# Shaping an antibody Fv against deoxyuridine 5'-triphosphate nucleotidohydrolase

The target is deoxyuridine 5'-triphosphate nucleotidohydrolase: MGSNIPSLQVKKLVDTARAPTRGSAFAAGYDIYSAKETVIPAKGKALVDTGIAIAVPEGTYGRVAPRSGLASKHFIDTGAGVIDADYRGEVKVLLFNFSDVDFTINEGDRIAQLVLERIYTPEVEVVEELAESVRGAGGFGSTGN

The starting Fv, numbered sequentially along each chain: VH: QVQLQHSGGGLEQPGGSLRISCAASGFTVGNYHMSWVRQAPGKGLQWVSTITASRGQTHYADSVRGRFTVSRDTSKNMVYLQMNSLRVEDTALYYCVKEHITPDFWGQGTLVTVSS VL: DIQMTQSPATLSVSPGETVTLSCRASQSVESELAWYRHKAGQAPMILVSGGTERASGAPARFSGSGYGTEFTLTITSLQSEDFAVYYCLQHYSYPYTFGQGTKVEVK

The predicted pose of the binder on its target:
């Protein structure tokens, strides 16, 4: 595998869009910003515009993950969230609100994080038998002794 | 526009009680975490308490736990701090603070003086 | 509890200078860090949220950086209203804690 990953290419689609940012050199994810005010209803959901399109590097996909503070303090979680490497539409963030009060996302709020994850996508091969393994079909605690 | 109007400050004796209030306009109090932060004379800012948006859970600084109670009245769009068993060290300017994602808007404060 | 330590305690500077204030957390607060300017006789004003995001209404000369435990506030071209006390606040976990403040005063 290559020693360098290509850059994350980003296109701003509207003037209110913000490019993704990392909080530090070691941050796992990029902060993703809202392009406009959106209310997430109590016990409901909303699809929040980011105003950006991205090209994730080949061999990776983009995972939209919740921000820890929004999740822990405001009961906001992400839904769906797989961005294929060939997707060029606007990145939209599906947010669920598990609280009993409406939650307002303001323009420019950090609403999620984008994590780029390496994946393999080999051909699917259907077989009649699987090779045996040490664990086999065993579950937890299935080590032989 | 967001506004926070304070009332209820004043002078009390040690061991006394006082309730201070914060009237909000431009937003619904129940949709936000609301905090009290205080500043004693010559000192820095100190967080006192928070009431959370959703179920109204309350959190307190150790120095006031068991003596102060934060509450809200969503029908009147008010936040309260009931201060019991007051001590001289509770003397401070008390701020009501709105927290969206960050504590981002402060009222002008109300002065509470505790002296014998 | 998370201790917040600001440095320097006092900074004497002339108008028009650029300054950088520091705030260190005793453990990670991720991005749950805010900066405030507090002028005598006025309510504190938020300058930076989330460690790095200039607050709506805050002058463009303010910028924040940092994540986790180390944060800075930079003020370019100090104005007369910037001679004040600056606080950082972690709101990552209860109890919320402020730094002790940095006083920026005229030289």
């Amino acid at each position: 595998m290559g020693s360098n990953i290509p850059s994350l290419q980003v296109k701003k689609l509207v003037d209110t869009a913000r490019a993704p940012t990392r909080g530090s050199a070691f941050a796992a994810g990029y902060d993703i910003y809202s392009a406009k005010e959106t209310v997430i209803p109590a016990k409901g959901k909303a699809l929040v515009d980011t105003g950006i399109a991205i090209a994730v590097p080949e061999g990776t996909y983009g995972r939209v993950a919740p921000r820890s503070g929004l999740a822990s303090k405001h009961f906001i979680d992400t839904g769906a969230g797989v961005i294929d490497a060939d997707y060029r539409g606007e990145v939209k963030v599906l947010l669920f609100n598990f609280s009993d009060v409406d939650f307002t996302i303001n323009e420019g709020d950090r609403i999620a994080q984008l994590v780029l994850e390496r994946i393999y996508t080999p051909e699917v091969e259907v077989v009649e038998e699987l090779a045996e393994s040490v664990r086999g079909a065993g579950g937890f605690g299935s080590t032989g002794n | 526009q967001v506004q926070l109007q304070h009332s209820g400050g004043g002078l009390e004796q040690p061991g006394g009680s006082l309730r201070i209030s914060c009237a909000a306009s431009g937003f619904t109090v129940g949709n936000y975490h609301m905090s009290w932060v205080r500043q004693a004379p010559g000192k820095g800012l100190q967080w006192v308490s928070t009431i959370t948006a959703s179920r109204g859970q309350t959190h307190y600084a150790d120095s006031v736990r068991g003596r102060f109670t934060v509450s809200r009245d969503t029908s009147k769009n008010m936040v309260y701090l009931q201060m019991n068993s007051l001590r001289v060290e509770d003397t401070a300017l008390y701020y009501c603070v709105k927290e969206h994602i960050t504590p981002d808007f402060w009222g002008q404060g109300t002065l509470v003086t505790v002296s014998s | 509890d998370i201790q917040m330590t600001q440095s320097p305690a006092t900074l004497s500077v002339s108008p028009g200078e650029t300054v950088t204030l520091s705030c260190r957390a005793s453990q990670s607060v991720e991005s749950e860090l805010a900066w405030y300017r507090h002028k005598a006789g006025q309510a504190p004003m938020i300058l930076v949220s989330g460690g790095t995001e200039r607050a709506s209404g805050a002058p463009a000369r303010f910028s924040g950086s940092g994540y986790g435990t180390e944060f800075t506030l930079t003020i370019t071209s100090l104005q007369s209203e910037d001679f004040a006390v600056y606080y950082c606040l972690q709101h990552y976990s209860y109890p919320y804690t402020f730094g002790q403040g940095t006083k920026v005063e005229v030289k």

All structures and outcomes here are computed predictions, not laboratory measurements.

## The light chain beside target Tyr33 and Ser68

The first variant, light p.Glu53Thr, ranks about level with the starting design, which remains the reference. In CDR-L2, Glu53 forms a salt bridge with target Arg18 and both hydrogen-bonds to and rests against target Tyr33. Threonine only grazes target Arg18 and Arg110, so the glutamate's contacts seem to bring little net benefit.

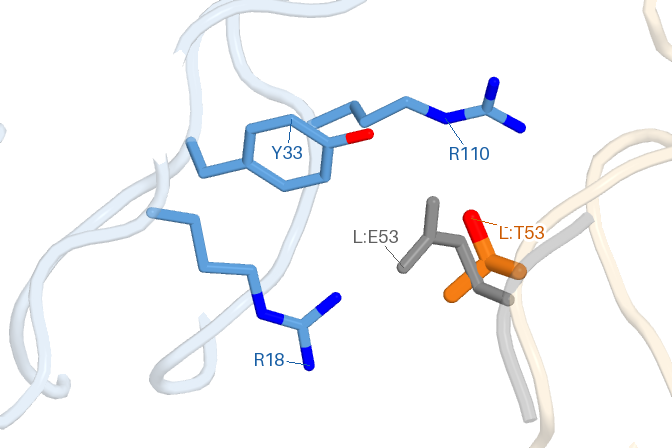
Light p.Glu53Thr, with the old side chain gray, the new one orange, and target Arg18, Tyr33 and Arg110 blue. These views use one predicted model apiece and draw its polar contacts as dashes; the text goes by what most predictions agree on, which may be fewer bonds.

Combining light p.Glu30Gly, p.Ser31Asn and p.Ser93Thr gives a variant that ranks worse. In CDR-L1, Gly30 loses the hydrogen bond to target Ser68, Asn31 stays marginal, and the unchanged Glu32 loses its salt bridge to target Arg67. Light position 93 makes no lasting contact either way. The lost polar bonds are a plausible cause, though no swap is isolated.

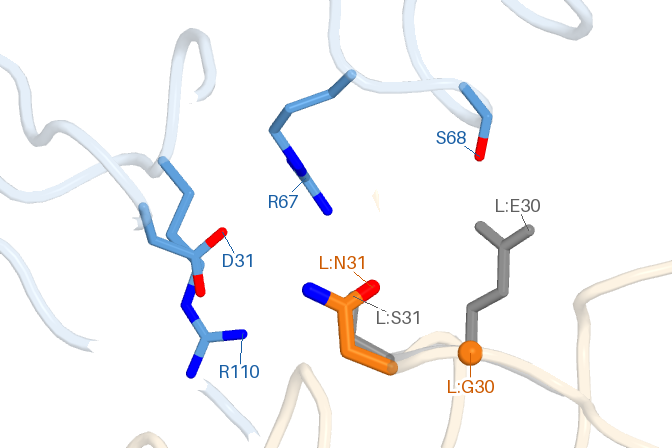
Light p.Ser31Asn and p.Glu30Gly beside target Asp31, Arg67, Ser68 and Arg110.

## The CDR3 loops

With heavy p.His100Tyr, heavy p.Ile101Leu and light p.Tyr96Arg, the design ranks far worse. In the reference, heavy His100 hydrogen-bonds to target His74, Thr104 and Asp109, heavy Ile101 nestles against target Leu70, Phe103 and Asp109, and light Tyr96 bonds to target Lys73. The variant cannot be placed reliably, so its contacts offer no explanation.

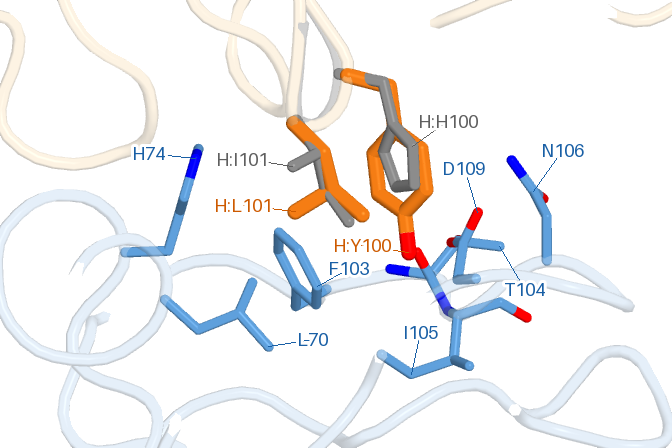
Heavy p.His100Tyr and p.Ile101Leu laid onto the reference pose, near target Leu70, His74, Phe103 and Asp109.

## Around CDR-L2

A variant carrying heavy p.Tyr32Asn with light p.Glu30Ile and p.Thr52Leu ranks worse. Heavy Asn32 gives up a faint contact with target Thr104, while light Leu52 merely brushes the surface around target Gly23 and Tyr33. Light Ile30 has no side-chain group to hydrogen-bond with target Ser68, and light framework Tyr67 slips off target Ser24. The Ser68 bond may matter, but again other swaps accompany its loss.

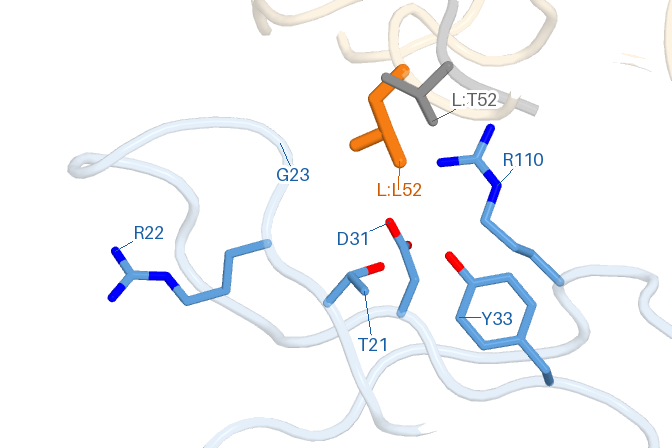
Light p.Thr52Leu among target Thr21, Gly23, Asp31, Tyr33 and Arg110.

On its own, light p.Glu53Leu ranks better and becomes the reference. Leucine gives up the salt bridge to target Arg18 and the hydrogen bond to target Tyr33, and lies against Tyr33 and target Arg110. Light Ser31 also gains a hydrogen bond to target Arg67. This spot appears to favor a nonpolar side chain that reaches the tyrosine ring, which the shorter threonine does not.

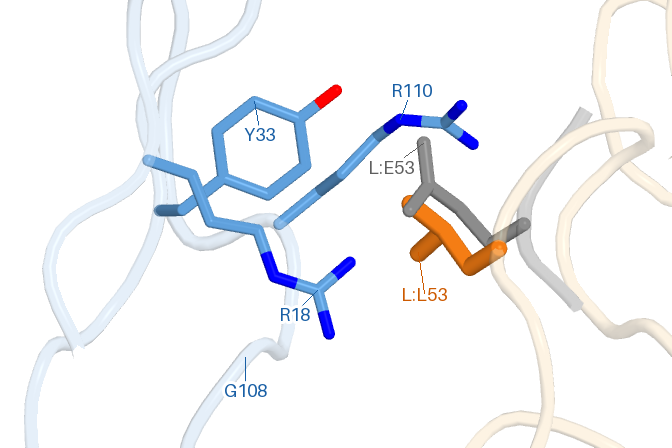
Light p.Glu53Leu with target Arg18, Tyr33, Gly108 and Arg110.

## The surface around target Leu70, Lys73 and Phe75

Together, heavy p.Gly30Met, p.Tyr32Leu and p.Ile101Trp rank far worse. In CDR-H1, Met30 settles against target Val101 and Leu32 makes no lasting contact. In CDR-H3, Trp101 keeps isoleucine's partners, adds target His74 and Ile105, and hydrogen-bonds to target Asp109.

Meanwhile, heavy His100 loses its own bond to Asp109, and heavy Ser54 loses target Phe75 and Asp100 while gaining Val101. Added bulk may be displacing useful interactions, so new contacts alone are a poor guide.

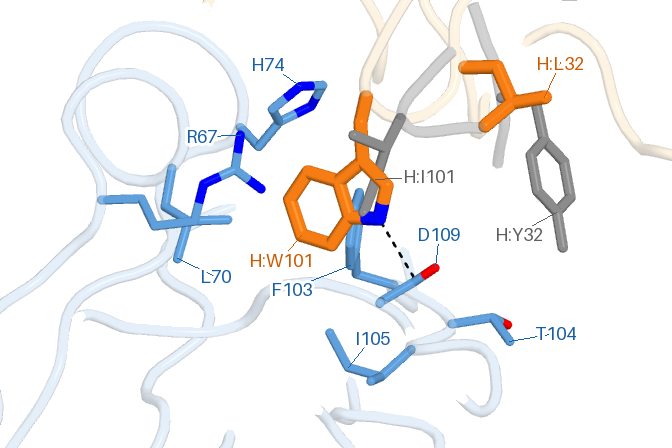
Heavy p.Ile101Trp and p.Tyr32Leu near target Leu70, His74, Phe103, Thr104 and Asp109.

The variant with heavy p.Ser54Met, heavy p.Glu99Asp and light p.His91Glu ranks far worse. In the reference, heavy Ser54 touches target Phe75 and bonds to target Asp100. Target Lys73 is held by a salt bridge from heavy Glu99 and a hydrogen bond from the backbone of light His91. No trustworthy arrangement emerges for the variant, leaving the cause open.

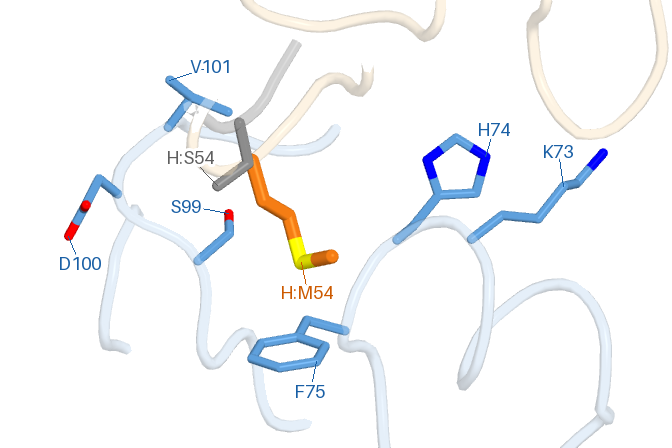
Heavy p.Ser54Met with target Phe75, Ser99, Asp100 and Val101.

## Facing target Arg67 and Arg110

Heavy p.Asn31Gln joins light p.Ser31Asp and p.Gly50Glu in a variant that ranks better, and all three swaps carry forward. Heavy Gln31, like the asparagine, only skims target Val101 and Asp102. Light Asp31 trades a hydrogen bond to target Arg67 for salt bridges with both Arg67 and Arg110, despite the like charge of the target's own Asp31 nearby.

Light Glu50 keeps glycine's backbone bond to target Arg110 and adds a bridge to Arg67, while light Glu32 switches from Arg67 to target Lys73. Matching acids to the arginine pair is the likely gain, though the swaps arrive together.

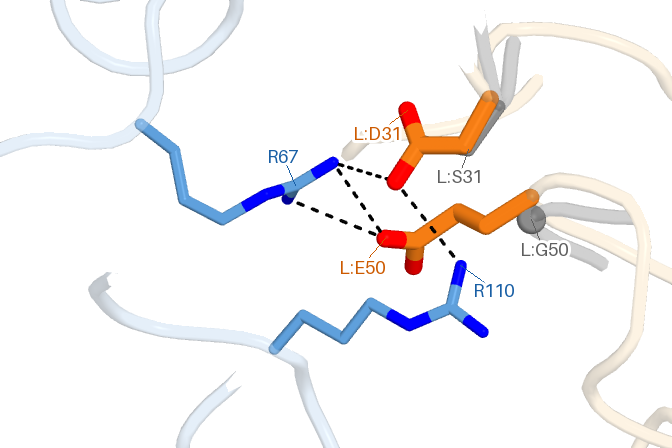
Light p.Ser31Asp and p.Gly50Glu facing target Arg67 and Arg110.

Against this new reference, heavy p.Arg55Leu with light p.Glu50Pro and p.Tyr96His ranks worse. Heavy Leu55 gains contact with target Phe75, but light His96 lacks tyrosine's hydrogen bond to target Lys73. Light Pro50 leans on target Arg110 but forfeits the backbone bond there and the Arg67 bridge, and light Thr52 also loses its bond to Arg110. These polar losses probably outweigh the added packing.

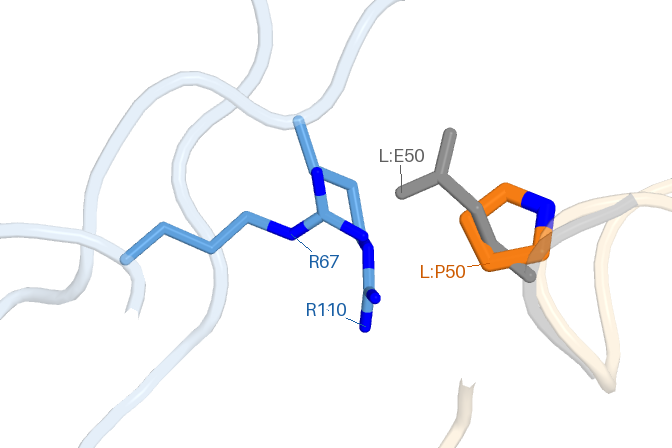
Light p.Glu50Pro beside target Arg67 and Arg110.

Light p.Glu50Asp leaves the ranking essentially unchanged, so the reference keeps glutamate. Aspartate makes the same salt bridge to target Arg67 and backbone bond to target Arg110, suggesting that either length of acid serves.

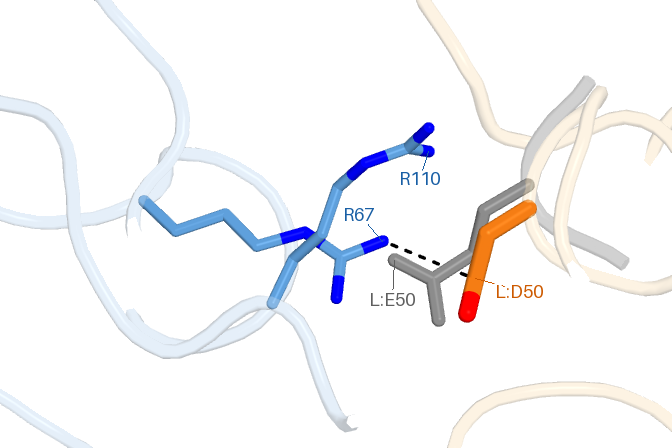
Light p.Glu50Asp with target Arg67 and Arg110.

## CDR-H1 and the target helix

The single swap heavy p.His33Phe ranks better and enters the reference. Histidine hydrogen-bonds to the backbone of target Lys73 and touches target His74, whereas phenylalanine lies against both residues. A nonpolar ring seems to suit this helical surface well enough to offset the lost bond, even as heavy Ser54 loses contacts with target Asp100 and Val101.

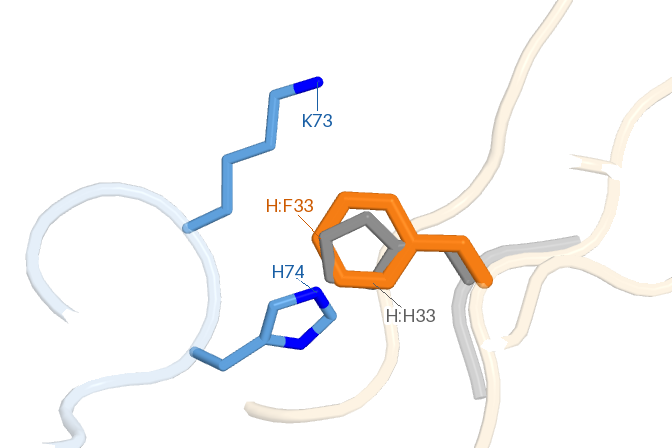
Heavy p.His33Phe beside target Lys73 and His74.

## CDR-L2 near target Arg110

With light p.Glu50Asn, the variant ranks worse. Asparagine retains the backbone bond to target Arg110 but loses the packing there and the salt bridge to target Arg67. Since the similarly sized aspartate holds level, charge is the likeliest difference.

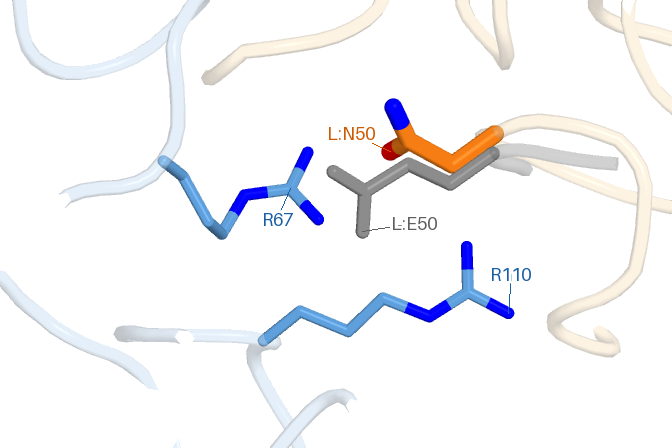
Light p.Glu50Asn near target Arg67 and Arg110.

Light p.Thr52Gln ranks on a par with the reference and is not kept. A hydrogen bond to target Arg110 gives way to one with the backbone of target Gly23, apparently an even trade. Heavy His100 also loses its packing against target Asn106, as it does with light p.Glu50Asn, so that loss alone seems minor.

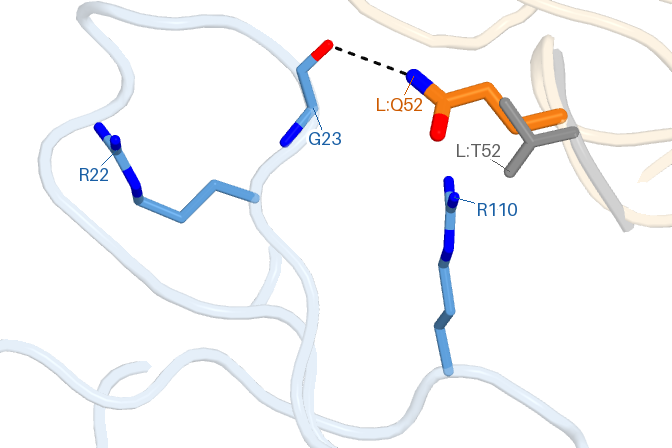
Light p.Thr52Gln with target Arg22, Gly23 and Arg110.

## CDR-H3 and CDR-H2

Bringing together heavy p.Arg55Lys, heavy p.Ile101Lys and light p.Leu53Phe yields a variant that ranks far worse. Heavy Lys55 gains a salt bridge to target Asp100. Heavy Lys101 still lies against target Leu70 and Phe103 and bonds to the backbone of target Arg110, but puts positive charge near target Arg67.

Heavy His100 exchanges its bond to target Asp109 for one to the Thr104 backbone, and light Phe53 leaves target Tyr33 and Arg110 for Arg18. Repulsion, the lost Asp109 bond and the shifted packing could each contribute.

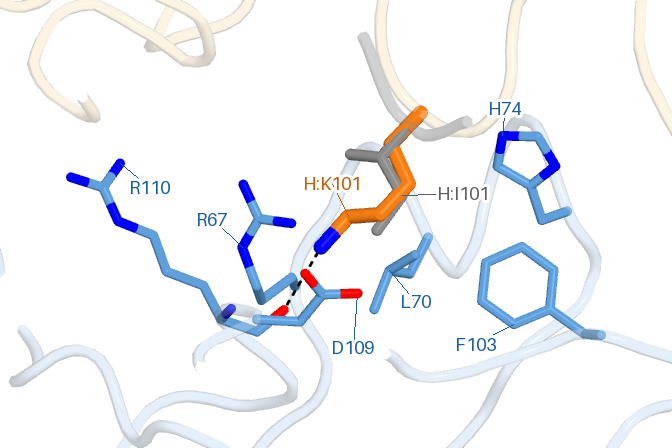
Heavy p.Ile101Lys among target Arg67, Leu70, Phe103, Asp109 and Arg110.

Heavy p.Ser54Leu, in CDR-H2, ranks worse. Leucine keeps serine's contact with target Phe75 and adds target Ser99, so the contacts do not explain the drop. A small or polar residue may simply fit better here.

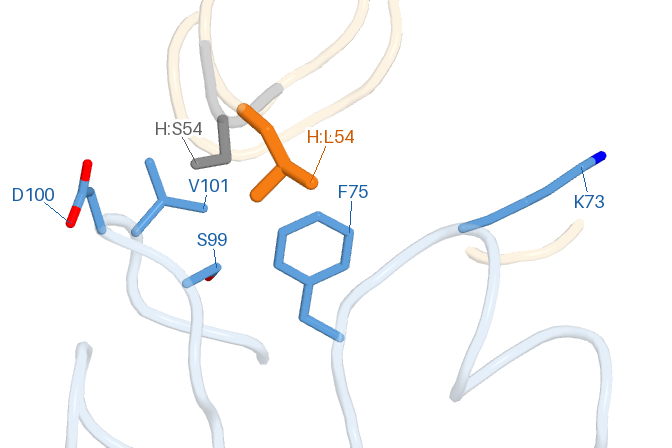
Heavy p.Ser54Leu near target Phe75, Ser99, Asp100 and Val101.

## The whole interface

The best design carries heavy p.Asn31Gln and p.His33Phe with light p.Ser31Asp, p.Gly50Glu and p.Glu53Leu. It ranks far better than the start, and its interface is predicted with confidence.

Its sequence: VH: QVQLQHSGGGLEQPGGSLRISCAASGFTVGQYFMSWVRQAPGKGLQWVSTITASRGQTHYADSVRGRFTVSRDTSKNMVYLQMNSLRVEDTALYYCVKEHITPDFWGQGTLVTVSS VL: DIQMTQSPATLSVSPGETVTLSCRASQSVEDELAWYRHKAGQAPMILVSEGTLRASGAPARFSGSGYGTEFTLTITSLQSEDFAVYYCLQHYSYPYTFGQGTKVEVK

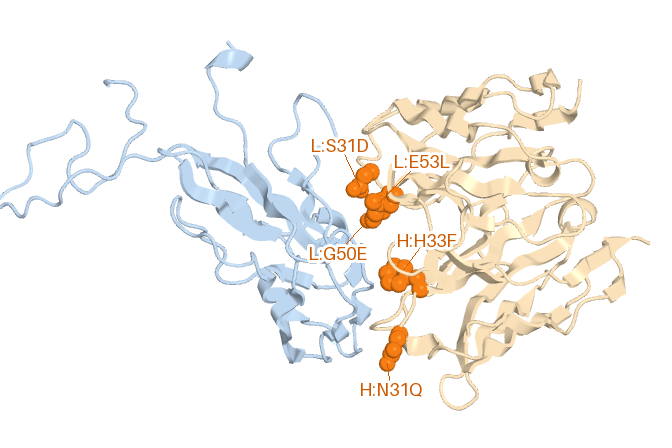
The whole final complex, with the target pale blue, the binder pale orange and side chains that differ from the start as orange spheres.

The predictions favor acids facing target Arg67 and Arg110: glutamate or aspartate at light 50 and, less certainly, aspartate at light 31. They also favor nonpolar packing, with leucine at light 53 against target Tyr33 and Arg110, and phenylalanine at heavy 33 against target Lys73 and His74.

The modelled interface further rests on heavy His100 bonding to target Asp109, heavy Ile101 covering target Leu70 and Phe103, light Glu30 bonding to target Ser68, and light Glu32 pairing with target Lys73. Every variant that alters heavy Ile101 ranks far worse, and both that alter light Glu30 rank worse, though always alongside other swaps.

The predictions most clearly disfavor removing the charge at light 50 and replacing the small serine at heavy 54 with leucine. More tentatively, they argue against extra bulk or positive charge at heavy 101.